Engineer: The target is the UPF0102 protein YraN from Escherichia coli: MATVPTRSGSPRQLTTKQTGDAWEVQARRWLEGKGLRFIAANVNERGGEIDLIMREGRTTVFVEVRYRRSALYGGAAASVTRSKQHKLLQTARLWLARHNGSFDTVDCRFDVVAFTGNEVEWIKDAFNDHS

The starting design is an 82-residue minibinder: MTEEDKEKKRIAEELLKEFLEEHKDEYKLMKVGKFNPNGPFPMPAVLQDKDGDYFMLLIDPDTRTVEVAGLKREQALDLIAQ

Computed backbone of the complex, before any changes:
Amino acid sequence: MATVPTRSGSPRQLTTKQTGDAWEVQARRWLEGKGLRFIAANVNERGGEIDLIMREGRTTVFVEVRYRRSALYGGAAASVTRSKQHKLLQTARLWLARHNGSFDTVDCRFDVVAFTGNEVEWIKDAFNDHS
Amino acid sequence: MTEEDKEKKRIAEELLKEFLEEHKDEYKLMKVGKFNPNGPFPMPAVLQDKDGDYFMLLIDPDTRTVEVAGLKREQALDLIAQ
């Protein structure tokens, strides 16, 4: 994260950064405020992408970040489609393998953080490899 | 709104104004988001650069810092229309 000092010489510091999606940045900061530790963002494996990988205690948490225009349209849309779940599971499996792990050896789960405007919903353990 | 929430909003507005003045040749303000004191970024703003790309200005009134993060065009237009 880069910090851009103000021209006035004030003790205030303004940070300007052009990296990542705004909703992913917000989700990361919000989850960090909940006590989770950041591992990685925008992880790509063979054409699949995981938005965030976090750590909660000993559990590796794969996070899908979603934006919805309205909660009325996105009530059930915080749920991830079966096709997307399959892609996320495959991507996570490959990532774990690169880090000498698997779903059998690493305690992990899949969460969703869904934004509706400036409101956030966190769905822990939204799906798994048995769903 | 609590007095703490009003102070956070005042600080965020100040930081936004300072950012826009300092970066007036780089970004144009398109929308100021609805204030929500319960998030890590209670008053985000939508910006557009000279290339027409959209960004969100994320303002942290507690640390008095700002962060610019990318927005997809459809998401930005959606936020601007709200």

Where does it sit?

Analyst: Every structure and binding outcome here comes from a prediction model, not from measurement. The binder's fourth strand runs along target Thr15 to Ala22. Binder Met56, Leu58 and the loop carrying Pro40 and Phe41 cover the target helix from Ala22 to Trp30. Binder Lys34, Asn36 and Pro42 hydrogen-bond to target Asn118, while the binder's second helix meets target Trp23, Tyr67 and Arg69.

Engineer: Taking that design as the reference, what does the binder replacement Glu67→Gln do?

Analyst: Computed binding goes up. This fourth-strand position trades a salt bridge with target Arg29 for a hydrogen bond to target Thr19. Binder Asp60 takes over the salt bridge, and binder His23 and Pro40 gain contacts with target Thr16 and Gln26, respectively. The neutral amide may help by freeing Arg29 for another partner. This candidate becomes the reference.

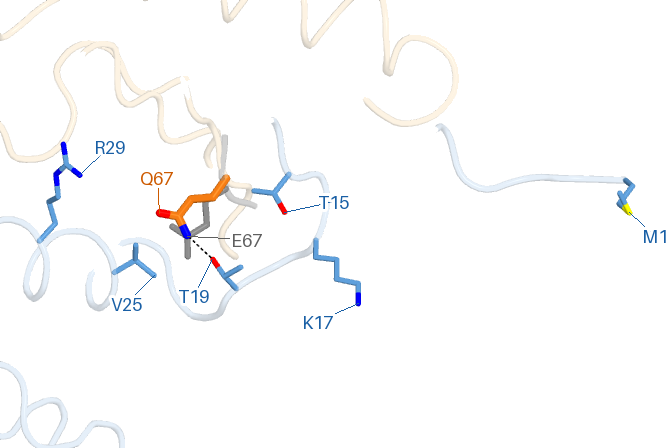
Glu67→Gln, with the old side chain gray, the new one orange, and target residues including Thr19 and Arg29 blue. Each close-up shows one of several predicted models, with close polar atoms joined by dashes; the text goes by what most predictions agree on, which may be fewer bonds.

Engineer: How does Glu22→Asp/Leu58→Glu/Thr65→Phe fare?

Analyst: It ranks far lower, with no reliable placement on the target. In the reference, binder Leu58 rests against target Val25 and Gln26, binder Thr65 meets target Gln13, and binder Glu22 only grazes the surface. Burying a charge at position 58 is a plausible cause, but the replacements are not tested separately.

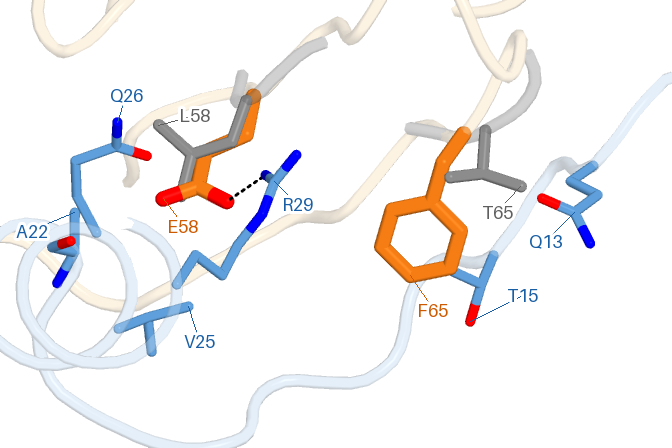
Leu58→Glu/Thr65→Phe, with target Gln13, Val25 and Gln26.

Engineer: What about Pro44→Val, in the second strand?

Analyst: It is predicted to be tolerated, with about the same rank. Proline lies against target Asn118, whereas valine only brushes target Gln26. Binder His23, Phe55 and Gln67 lose their contacts with target Thr16, Gln18 and Thr19, suggesting that these matter little. The reference keeps proline.

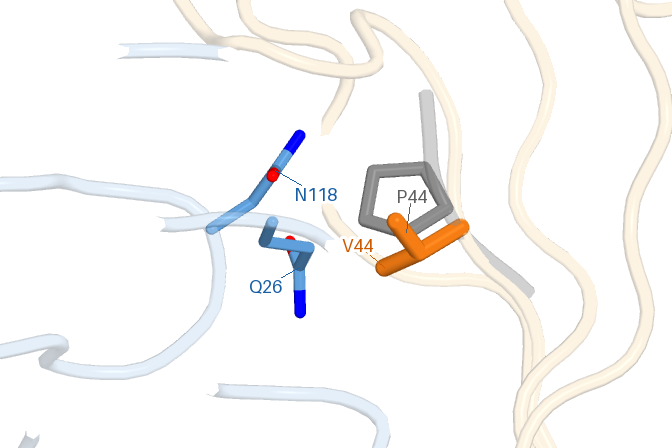
Pro44→Val, with target Gln26 and Asn118.

Engineer: And Pro40→Arg/Gly70→Tyr/Asp78→Trp?

Analyst: Computed binding drops sharply, and no dependable complex emerges. Binder Pro40 normally contacts target Gln26, Arg29 and Trp30, and binder Asp78 pairs with target Arg69. Binder Gly70 hydrogen-bonds backbone to backbone with target Gly20 and Ala22, an approach that may leave no room for a ring. Any of the three could be responsible.

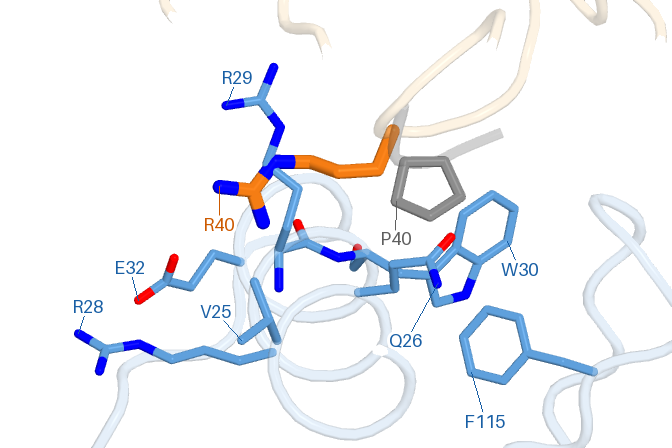
Pro40→Arg laid onto the earlier design's pose, with target Gln26, Arg29 and Trp30.

Engineer: What happens with Pro40→His/Phe55→Tyr/Gly70→Tyr?

Analyst: This candidate is predicted to bind far more weakly, and its position is uncertain. Binder Phe55, in the third strand, touches target Gln18 in the reference. Tyrosine at 70 is again suspect, but both candidates carrying it also remove the loop proline that lies on the target helix.

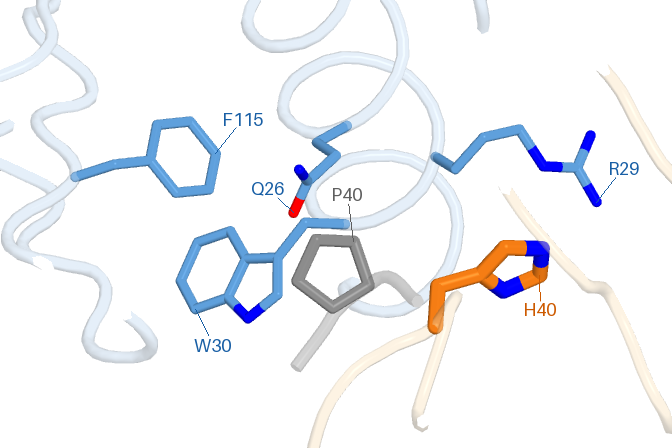
Pro40→His, with target Gln26, Arg29, Trp30 and Phe115.

Engineer: What does Met30→Lys do?

Analyst: Computed binding is essentially unchanged. Neither side chain at this first-strand position keeps contact with the target, which probably explains why a charge is accepted. Binder His23 loses its contact with target Thr16, and the replacement is not kept.

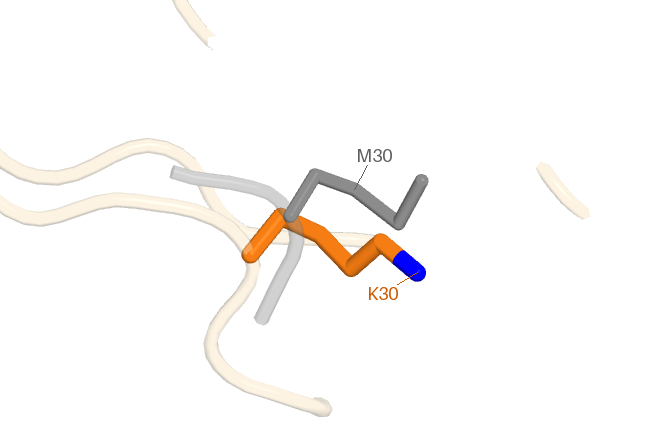
Met30→Lys, with no target residue close enough to be drawn.

Engineer: And Glu18→Ala, in the binder's first helix?

Analyst: It ranks about the same. A salt bridge with target Arg12 gives way to a glancing contact with target Leu14, and binder His23 and Phe55 come off the target. That charge pair appears dispensable, and the reference stands.

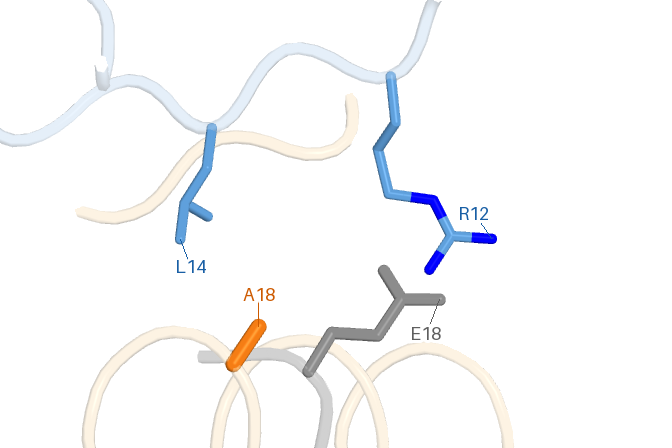
Glu18→Ala, with target Arg12 and Leu14.

Engineer: How about Glu26→Tyr/Gly70→Trp/Gln75→Tyr?

Analyst: The combination is predicted to be severely damaging, leaving no trustworthy arrangement. In the reference, binder Glu26 has no lasting target contact, while binder Gln75 hydrogen-bonds to target Trp23 and leans on target Tyr67. Every candidate with an aromatic residue at 70 ranks far lower, this one with Pro40 intact. That suggests crowding against the target backbone, although none isolates the replacement.

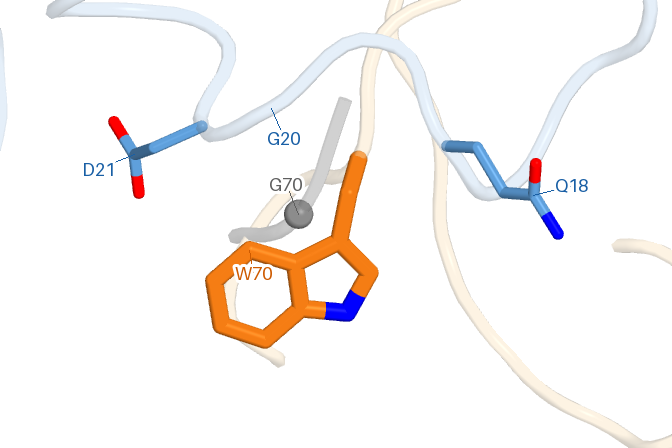
Gly70→Trp, with target Gln18, Gly20 and Asp21.

Engineer: What comes of Glu26→His/Phe35→Leu/Asn36→Met?

Analyst: The modelled interface deteriorates greatly. Among these loop positions, 26 stays clear of the target and 35 still only skims target Asn118. Binder Asn36, however, hydrogen-bonds to the Asn118 backbone, whereas methionine lacks that donor and merely grazes target Gln26. The binder shifts, and its His23, Lys34 and Gln67 lose contacts. Position 36 is the likeliest cause, though it does not change alone.

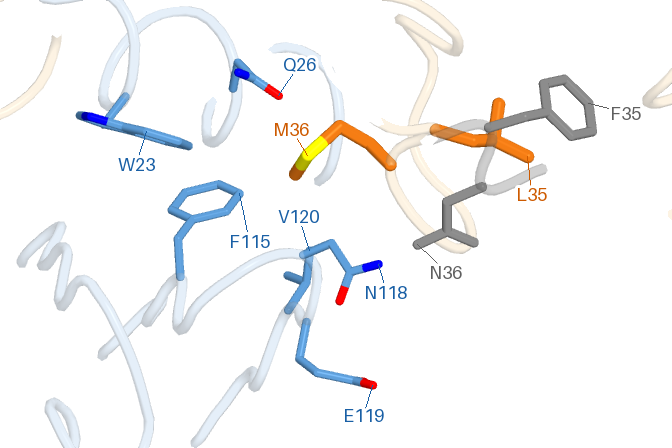
Phe35→Leu/Asn36→Met, with target Gln26 and Asn118.

Engineer: And Asn36→His by itself?

Analyst: It ranks far lower. Histidine still touches and hydrogen-bonds to target Asn118, but the bond is no longer to its backbone. Binder Lys34 loses its own bond to Asn118, and binder Pro40 and Leu71 lose contact with target Gln26 and Trp23. Together with the methionine candidate, this suggests that the small amide sets the loop's geometry.

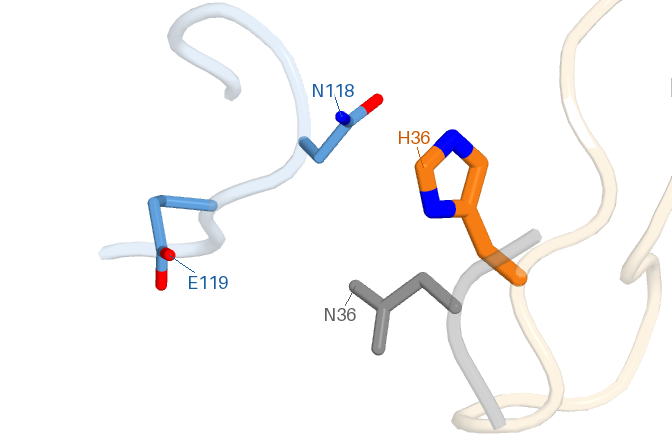
Asn36→His, with target Asn118 and Glu119.

Engineer: How does Asp5→Glu/Pro44→Val/Val66→Ser fare?

Analyst: It is predicted to bind more tightly. In the fourth strand, Val66 rests on target Leu14 and pairs with the backbone of target Thr15. Serine instead hydrogen-bonds to target Gln13 and Thr15, with backbone pairing to target Leu14 and Thr16. Binder Leu15 and Phe19 gain contacts with target Gln13 and Thr15, while binder His23, Phe55 and Gln67 lose theirs.

Position 5 stays off the interface, and Val44, again just brushing target Gln26, is neutral alone. The small, polar serine is therefore the probable contributor, though it is not isolated. All three replacements enter the reference.

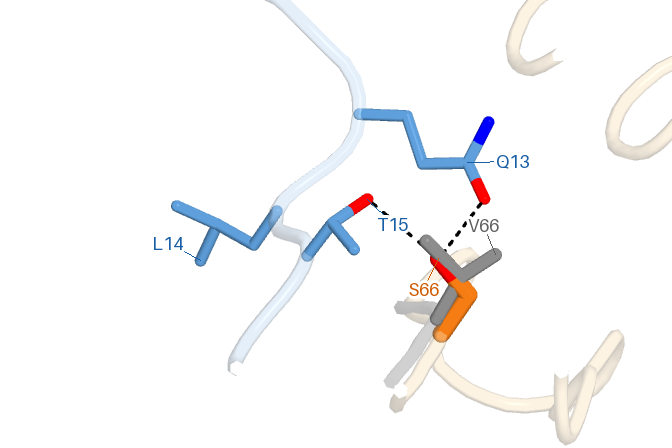
Val66→Ser, with target Gln13, Leu14 and Thr15.

Engineer: What about Asp78→Leu, in the second helix?

Analyst: Computed binding goes down. Aspartate forms a salt bridge with target Arg69, whereas leucine hardly reaches it or target Tyr67. The charge pair seems to be lost without any compensating hydrophobic packing, so aspartate stays.

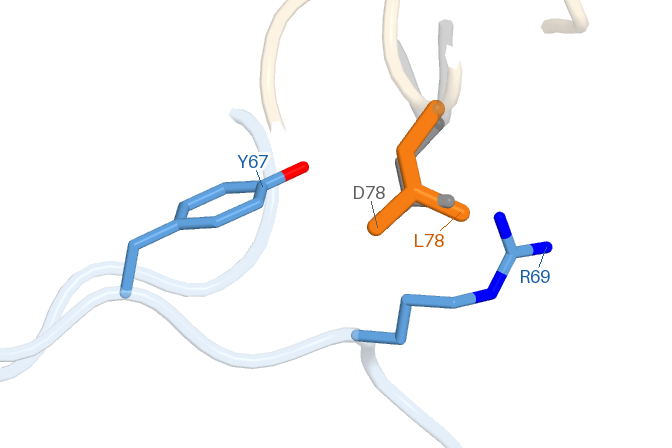
Asp78→Leu, with target Tyr67 and Arg69.

Engineer: And Ala69→Ile?

Analyst: This replacement is predicted to be highly damaging, and the binder cannot be placed with confidence. The fourth-strand alanine sits against target Ala22, beside the backbone bonds of binder Gly70. A larger, branched side chain probably forces the chains apart.

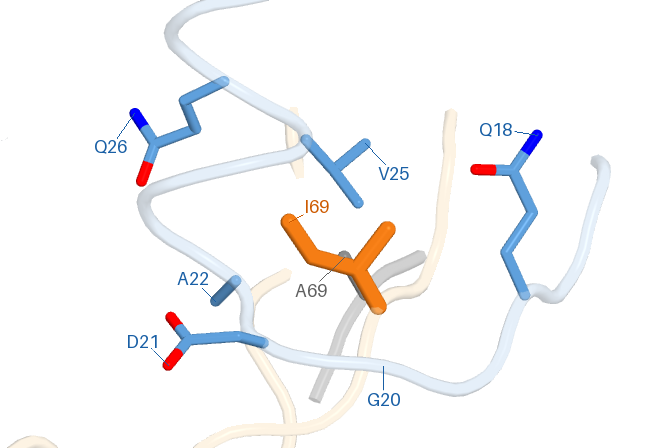
Ala69→Ile, with target Gly20, Ala22 and Val25.

Engineer: What does Gly33→Leu do?

Analyst: The modelled interface improves. This loop glycine has no steady partner, but leucine reaches target Gly117 and Asn118, apparently filling unused space. Binder Pro42 regains a backbone hydrogen bond to Asn118, binder Val44 settles against that same residue, and binder Glu22 gains a salt bridge with target Arg12. This candidate becomes the reference.

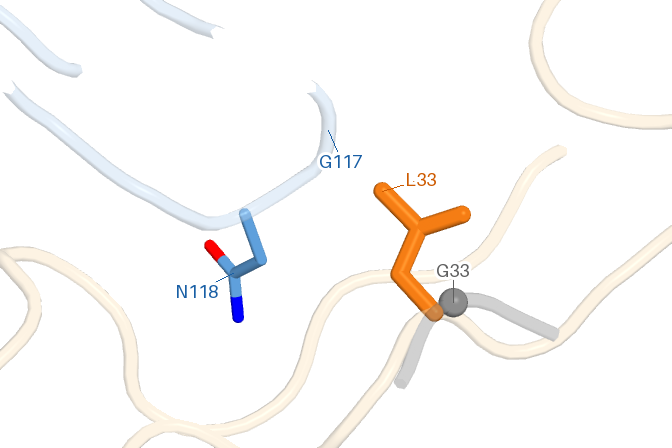
Gly33→Leu, with target Gly117 and Asn118.

Engineer: How about Glu18→Arg?

Analyst: Computed binding holds level. In this reference, binder Glu18 only skims target Arg12 and Gln13, and arginine similarly grazes target Pro11 and Gln13. A salt bridge between binder Glu26 and target Lys17 disappears without evident cost. As with alanine, position 18 seems to matter little, and the replacement is not kept.

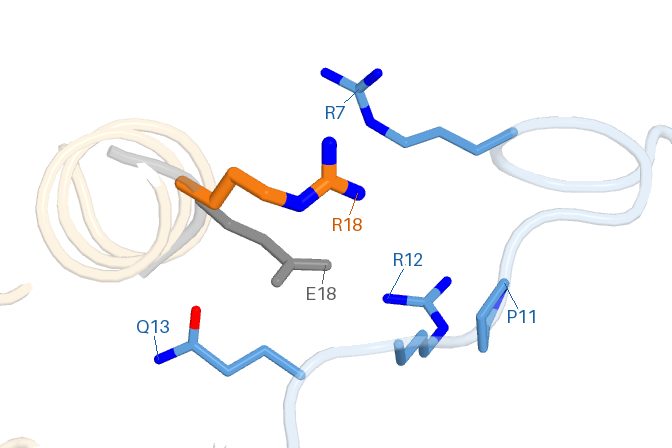
Glu18→Arg, with target Pro11, Arg12 and Gln13.

Engineer: And Glu22→Tyr/Phe35→Tyr/Asp60→Tyr?

Analyst: It is predicted to bind far more weakly, with no convincing fit to the target. Binder Phe35 has no persistent contact in the reference, but binder Glu22 and Asp60 pair with target Arg12 and Arg29. Exchanging both acids for bulky neutral rings may explain the fall, though the individual effects are unknown.

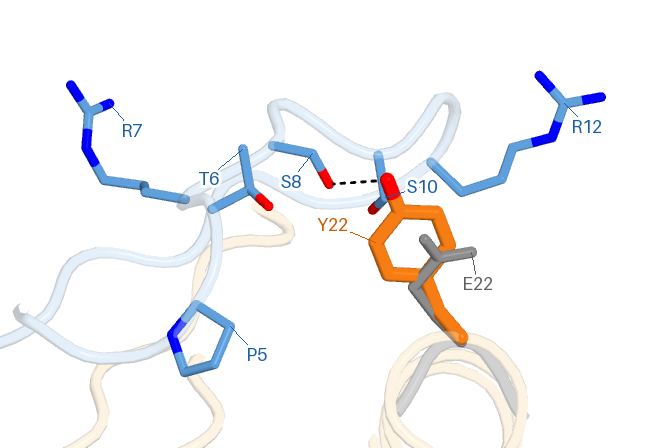
Glu22→Tyr, with target Thr6, Arg7 and Arg12.

Engineer: Which design ranks highest overall?

Analyst: The one carrying Asp5→Glu/Gly33→Leu/Pro44→Val/Val66→Ser/Glu67→Gln. It ranks far higher than the start and has a confidently predicted interface. Its sequence is: MTEEEKEKKRIAEELLKEFLEEHKDEYKLMKVLKFNPNGPFPMVAVLQDKDGDYFMLLIDPDTRTSQVAGLKREQALDLIAQ

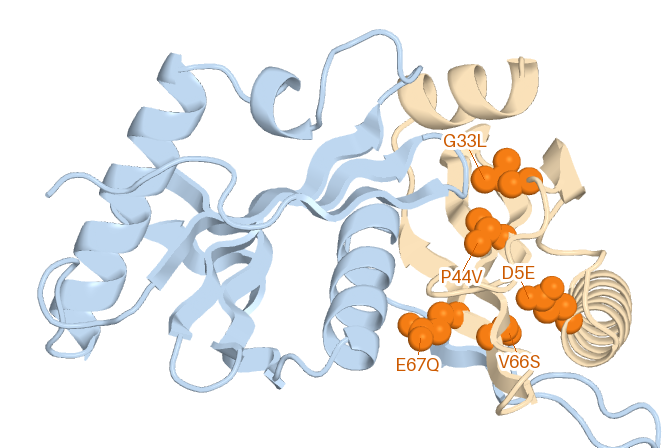
The whole final complex, with the target pale blue, the binder pale orange, and side chains that differ from the start as orange spheres.

Engineer: What does this target want from a binder?

Analyst: The predictions favor a strand that pairs closely with the target backbone from Leu14 to Ala22. On the binder, that means polar Ser66 and Gln67, the latter now bonded to target Gln18, then backbone pairing at Val68 and very small residues at 69 and 70. Hydrophobic binder residues Pro40, Phe41, Met56, Leu58, Leu71 and Leu79 cover the target helix, though none is tested alone.

Around target Asn118, the predictions favor asparagine at binder position 36 and leucine at 33. They also favor an acid at 78 facing target Arg69 and, less certainly, acids at 22 and 60 facing target Arg12 and Arg29. Binder positions 18 and 30 appear permissive. The changes to avoid are bulk at 69 and probably 70, replacing Asn36 with a larger residue, removing the charge at 78, and possibly burying one at 58.